Biochemist: The target is a bacterial hydrolase: MNIPPPLATGNTVLVIIDIQARLLLVMHDKETLLRNVLKLIRGVKVLEIPIILTEQYPKGLGPTVPEVKGLLPDVRPIEKVCFSCCDAEEFSGALKALERRQVLIAGIEAHICVYQTAMALARDGYAVQVVGDCVSSRHPENKLVSLFKMGAAGIPPTTVETALFELLKVASGDKFKQISEIVK

The starting minibinder is: QHYPGYDAESYEYLESMKELHEQIKELRASGGSEEEIGILEMAFDNAFDQLVDKHGAADAERVVREYIF

Structural biologist: All structures and binding effects here are computed, not measured, and may be mistaken.

Biochemist: Gain, loss or no change from Glu12Leu + Gln50Glu?

Structural biologist: A large predicted loss. In the parent sequence, Glu12 on the first helix rests against the target's Leu25, and Gln50 on the second against its Val26. The variant has no reliable binding pose, so I cannot separate the two effects.

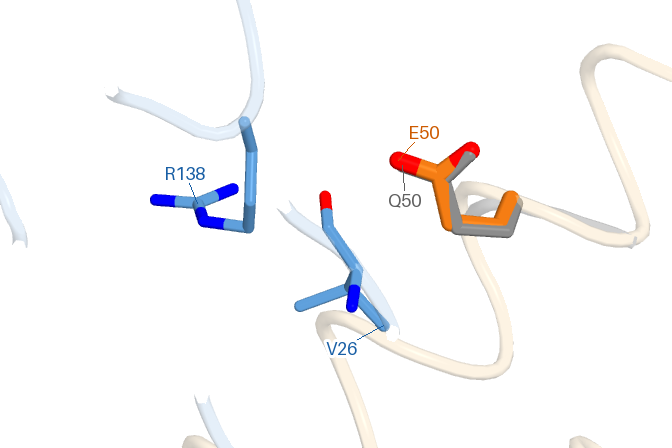
Gln50Glu laid onto the parent's pose near Val26 and Arg138, with the old side chain gray, the new one orange and target residues blue. Here and below, any dashes link polar atoms that lie close in one sampled model; the description keeps to bonds found in a majority of the models.

Biochemist: Is Glu12Ser + Glu36Asp predicted to improve on the parent sequence?

Structural biologist: No, it is a long step backward, with no dependable pose. Both substitutions shorten side chains that lie against the target, Glu12 on Leu25 and Glu36 on Tyr57. Lost reach at either site could be responsible.

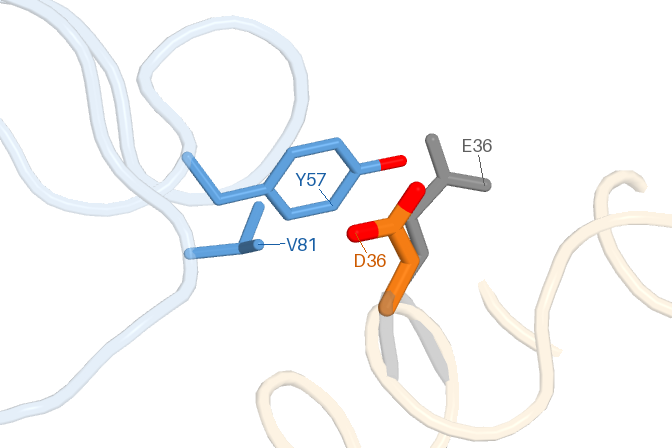
Glu36Asp laid onto the parent's pose beside the target's Tyr57 and Val81.

Biochemist: How does Ile39Phe alter the interaction?

Structural biologist: It diminishes the predicted interaction. Ile39, on the second helix, nestles among the target's Gln56, Tyr57, Leu61 and Val81. Phenylalanine loses Leu61. The binder's Glu35 gains contact with Val81, but its Glu12 and Tyr13 come off Leu25 and Val26, respectively. The flat ring probably fits less well than the compact, branched isoleucine.

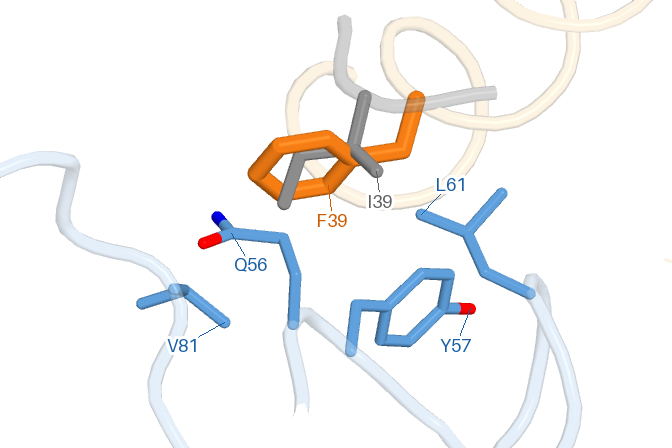
Ile39Phe among the target's Gln56, Tyr57, Leu61 and Val81.

Biochemist: Gain, loss or no change from Glu12Met + Leu27Phe?

Structural biologist: A heavy loss in the prediction. Methionine removes the charge beside the target's Leu25, while phenylalanine enlarges a first-helix residue that only grazes its Tyr57. No convincing pose emerges to show which matters.

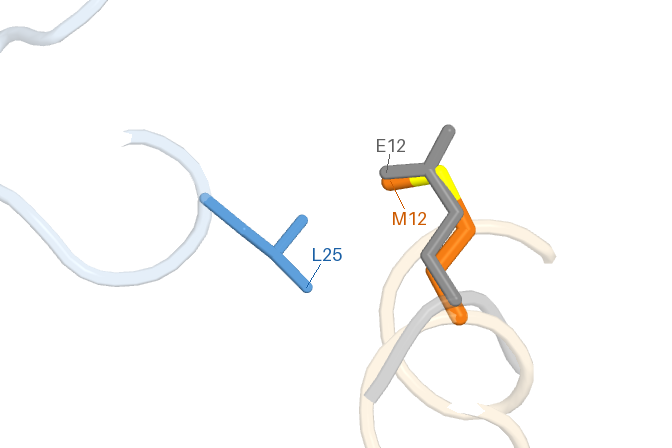
Glu12Met beside the target's Leu25.

Biochemist: Is Glu36Phe + Asn46Tyr expected to be an improvement?

Structural biologist: No, it is expected to be much worse, and its placement is uncertain. On the parent's second helix, Glu36 leans on the target's Tyr57 and Asn46 hydrogen-bonds to its Arg138. Either ring might be too bulky, or those polar groups might be needed.

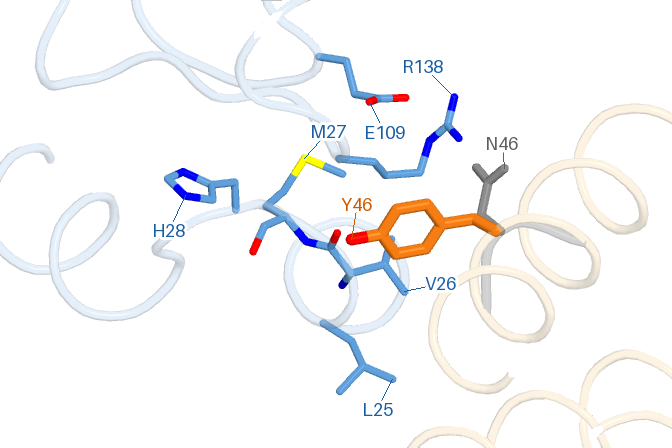
Asn46Tyr laid onto the parent's pose near target residues including Val26, Glu109 and Arg138.

Biochemist: State how Leu27Tyr affects the interaction.

Structural biologist: It sharply weakens it in the model. Where leucine brushes the target's Tyr57, tyrosine brushes Tyr57 and Lys59 without settling against either, and the binder's Ile39 loses the target's Gln56. A ring here may disturb neighbouring packing, though such small contact changes hardly explain so large a drop.

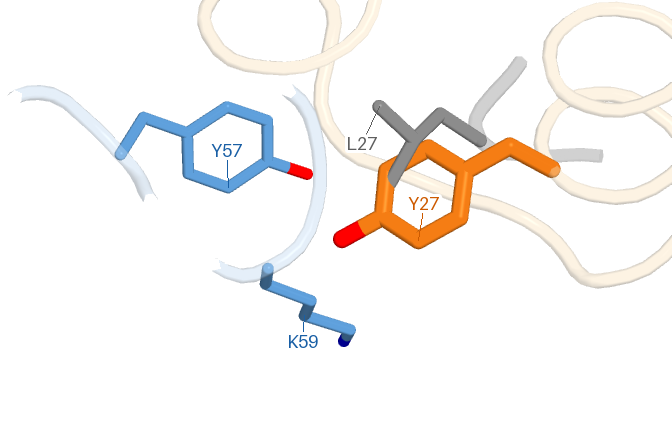
Leu27Tyr near the target's Tyr57 and Lys59.

Biochemist: Gain, loss or no change from Gln50Glu alone?

Structural biologist: A predicted gain, and it enters the parent sequence. Glutamate keeps glutamine's contact with the target's Val26 and also lies against its Arg138, forming a salt bridge. Adding a negative charge with little change of shape seems to suit that arginine. It also suggests that Glu12Leu, alone or in combination, spoiled the first design.

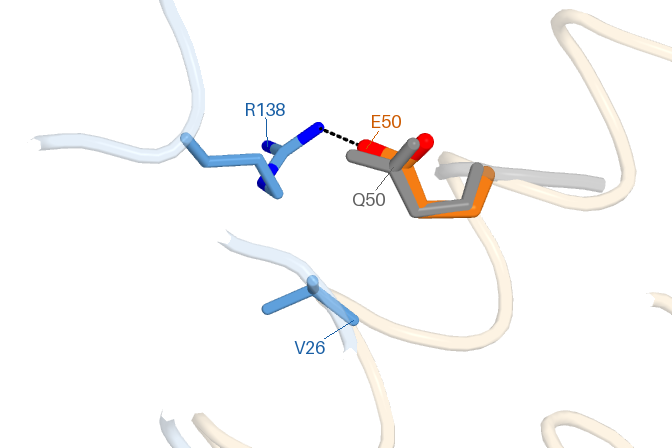
Gln50Glu with the target's Val26 and Arg138.

Biochemist: Is Glu9Asp predicted to beat this new parent sequence?

Structural biologist: No, it falls far behind. Glu9, on the first helix, forms a salt bridge with the target's Lys30. Aspartate is one carbon shorter and may not reach, but without a trustworthy pose that is conjecture.

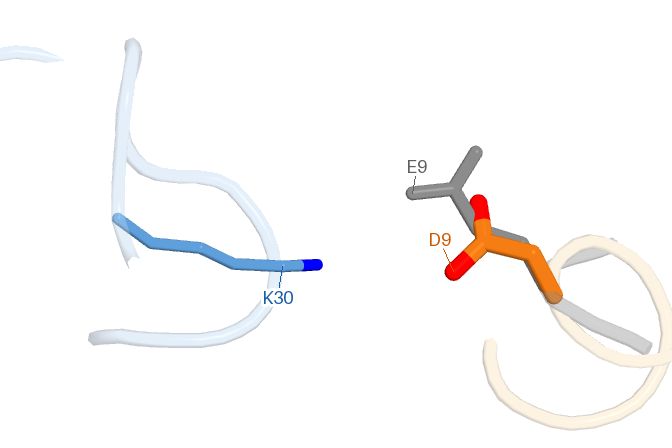
Glu9Asp laid onto the parent's pose near the target's Lys30.

Biochemist: What does Glu19Asp + Leu20Phe do to the interaction?

Structural biologist: It enhances the modelled interaction, and both substitutions are carried forward. On the first helix, Asp19 preserves the salt bridge to the target's Arg22 and now nestles against it too. Leu20 only skims the target's Arg22, Gly60 and Leu61, whereas Phe20 sits firmly on Arg22 and Leu61. The binder gives up Gln23's hydrogen bond to the Lys59 backbone and Leu40's contact with Leu61. Closer packing around the arginine plausibly outweighs this, though neither substitution can take sole credit.

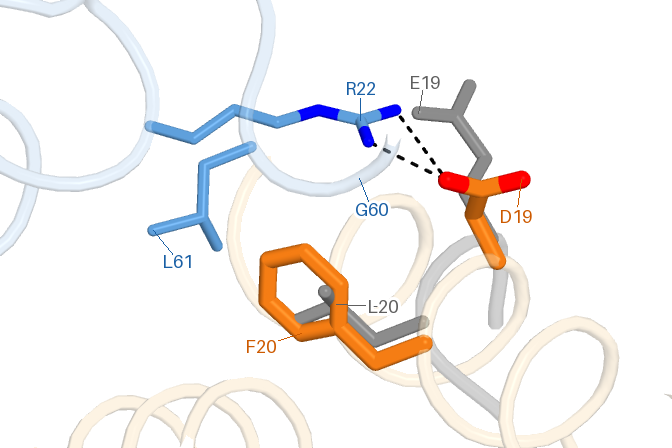
Glu19Asp + Leu20Phe with the target's Arg22, Gly60 and Leu61.

Biochemist: Gain, loss or no change from Glu9Asp on this background?

Structural biologist: Essentially no predicted change, so Glu9 stays. The salt bridge to the target's Lys30 dwindles to a glancing contact, while the binder's Met42 picks up the target's Phe83. Since the same substitution was so damaging earlier, the bridge's importance may depend on the rest of the interface.

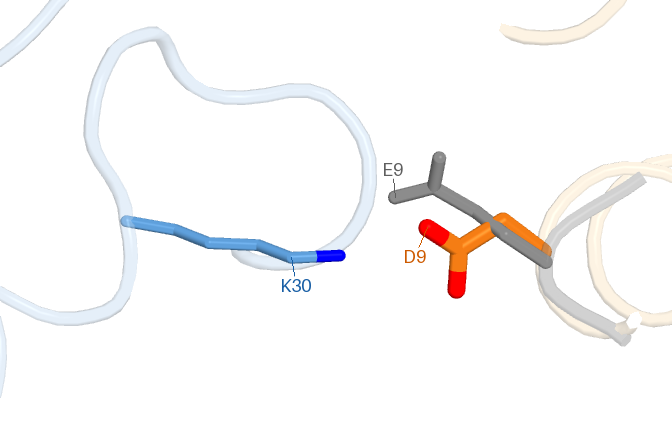
Glu9Asp near the target's Lys30.

Biochemist: Is Asp19Asn expected to improve on the parent sequence?

Structural biologist: No, it is a major predicted setback, with no credible pose. Asparagine has nearly aspartate's shape but lacks its charge, so losing the salt bridge to the target's Arg22 with nothing to replace it is a plausible cause.

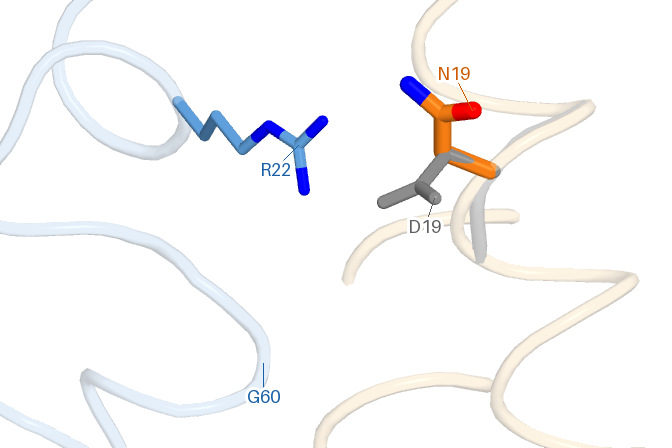
Asp19Asn laid onto the parent's pose near the target's Arg22 and Gly60.

Biochemist: State how Tyr6Trp alters the interaction.

Structural biologist: It leaves predicted binding about the same and is not kept. Position 6 lies in a binder loop, where neither ring makes lasting contact with the target.

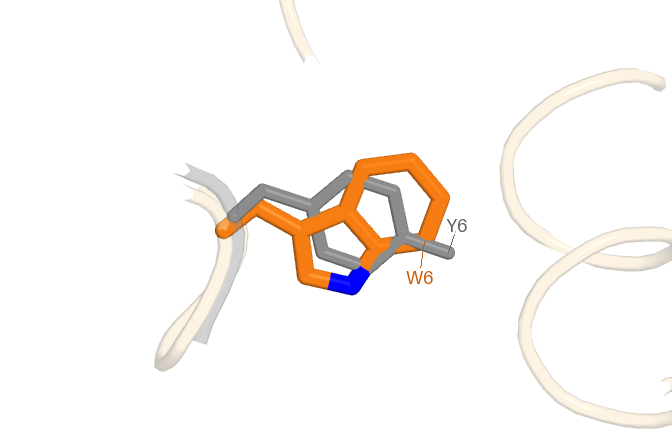
Tyr6Trp, with no target residue close enough to be drawn.

Biochemist: Gain, loss or no change from Glu12Asp?

Structural biologist: No real change is predicted, and Glu12 remains. Aspartate rests on the target's Leu25 just as glutamate does, so a shorter acid is tolerated. The designs with leucine, serine or methionine here all fared badly, which hints that charge matters, but each carried a second substitution.

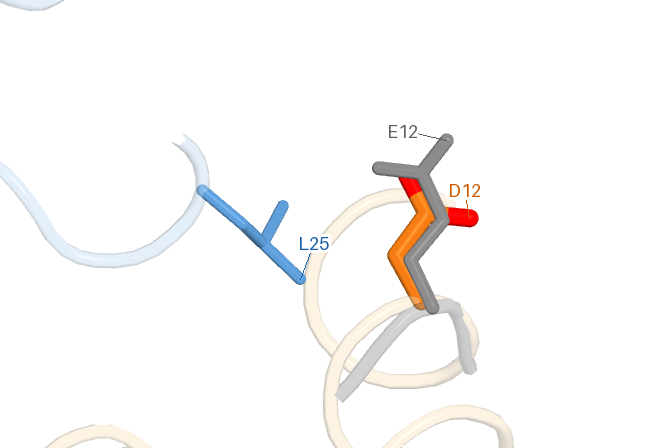
Glu12Asp beside the target's Leu25.

Biochemist: Is Ile39Phe + Glu50Ala predicted to be an improvement?

Structural biologist: No, a step backward. Phe39 reaches the target's Phe83 but again loses its Leu61. Ala50 gives up the salt bridge and packing with the target's Arg138 and scarcely reaches its Val26. Earlier single substitutions suggest that both could contribute.

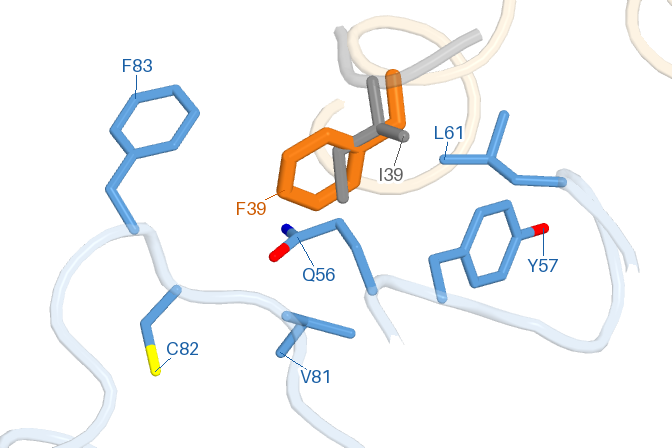
Ile39Phe among the target's Gln56, Tyr57, Leu61, Val81, Cys82 and Phe83.

Biochemist: How does Asp19Trp change the interaction?

Structural biologist: The computed interaction is roughly unaltered, so Asp19 stays. Tryptophan loses the salt bridge but still lies against the target's Arg22, and it hydrogen-bonds to the target's Gly60 backbone. The binder's Gln23 loses its own hydrogen bond and packing there. Charge is therefore not indispensable at position 19: a large ring against the arginine may compensate in a way asparagine cannot.

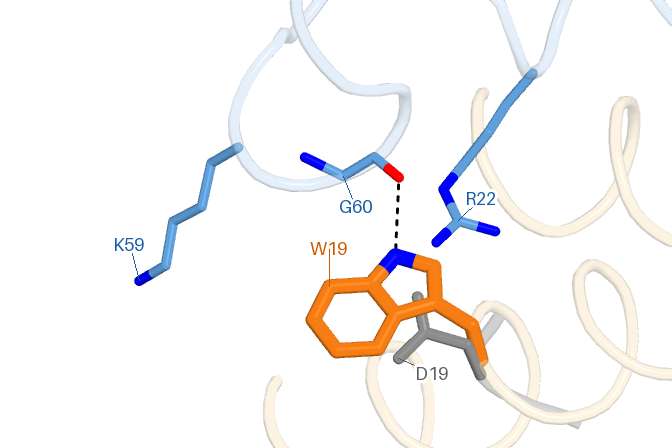
Asp19Trp with the target's Arg22, Lys59 and Gly60.

Biochemist: Gain, loss or no change from Ser16Asn?

Structural biologist: A predicted gain, and it is kept. Serine, on the first helix, barely reaches the target's Arg22 and Leu25. The larger asparagine settles against Arg22, probably filling spare room while staying polar. The binder's Met42 also meets the target's Phe83, although that contact appeared with Glu9Asp without a net gain.

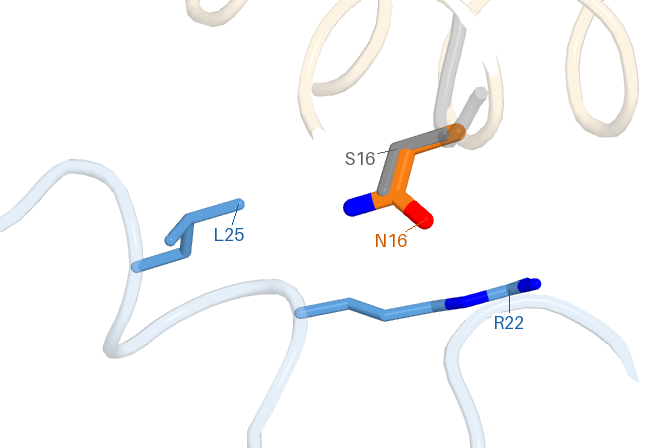
Ser16Asn near the target's Arg22 and Leu25.

Biochemist: Which design is best overall?

Structural biologist: The one with Ser16Asn + Glu19Asp + Leu20Phe + Gln50Glu, which has a confidently modelled interface and is predicted to bind far better than the starting design: QHYPGYDAESYEYLENMKDFHEQIKELRASGGSEEEIGILEMAFDNAFDELVDKHGAADAERVVREYIF

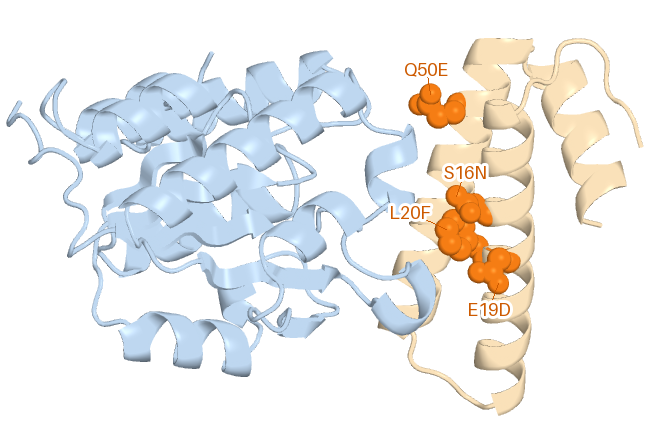
The final complex, with the target pale blue, the binder pale orange and side chains that differ from the start as orange spheres.

Biochemist: What does this target want from a binder?

Structural biologist: The predictions favor close partners for two target arginines. Arg22 is surrounded by the binder's polar Asn16, acidic Asp19 and aromatic Phe20, with tryptophan a workable alternative at 19. Arg138 takes salt bridges from the binder's Asp49 and Glu50, with Asn46 packed alongside.

They also favor a branched hydrophobic residue, Ile39, among the target's Gln56, Tyr57, Leu61 and Val81, supported by the binder's Glu35, Glu36, Leu40 and Met42. On the first helix, Tyr13 covers the target's Leu25 and Val26, Gln23 bonds to its Gly60 backbone, glutamate at 9 reaches its Lys30, and either acid serves at 12.

The predictions argue against rings at binder positions 27 and 39, asparagine at 19 and, depending on the background, a shorter acid at 9. Removing the charge at 12, trimming 50 to alanine, and changing 36 or 46 also look risky, though that evidence comes only from paired substitutions.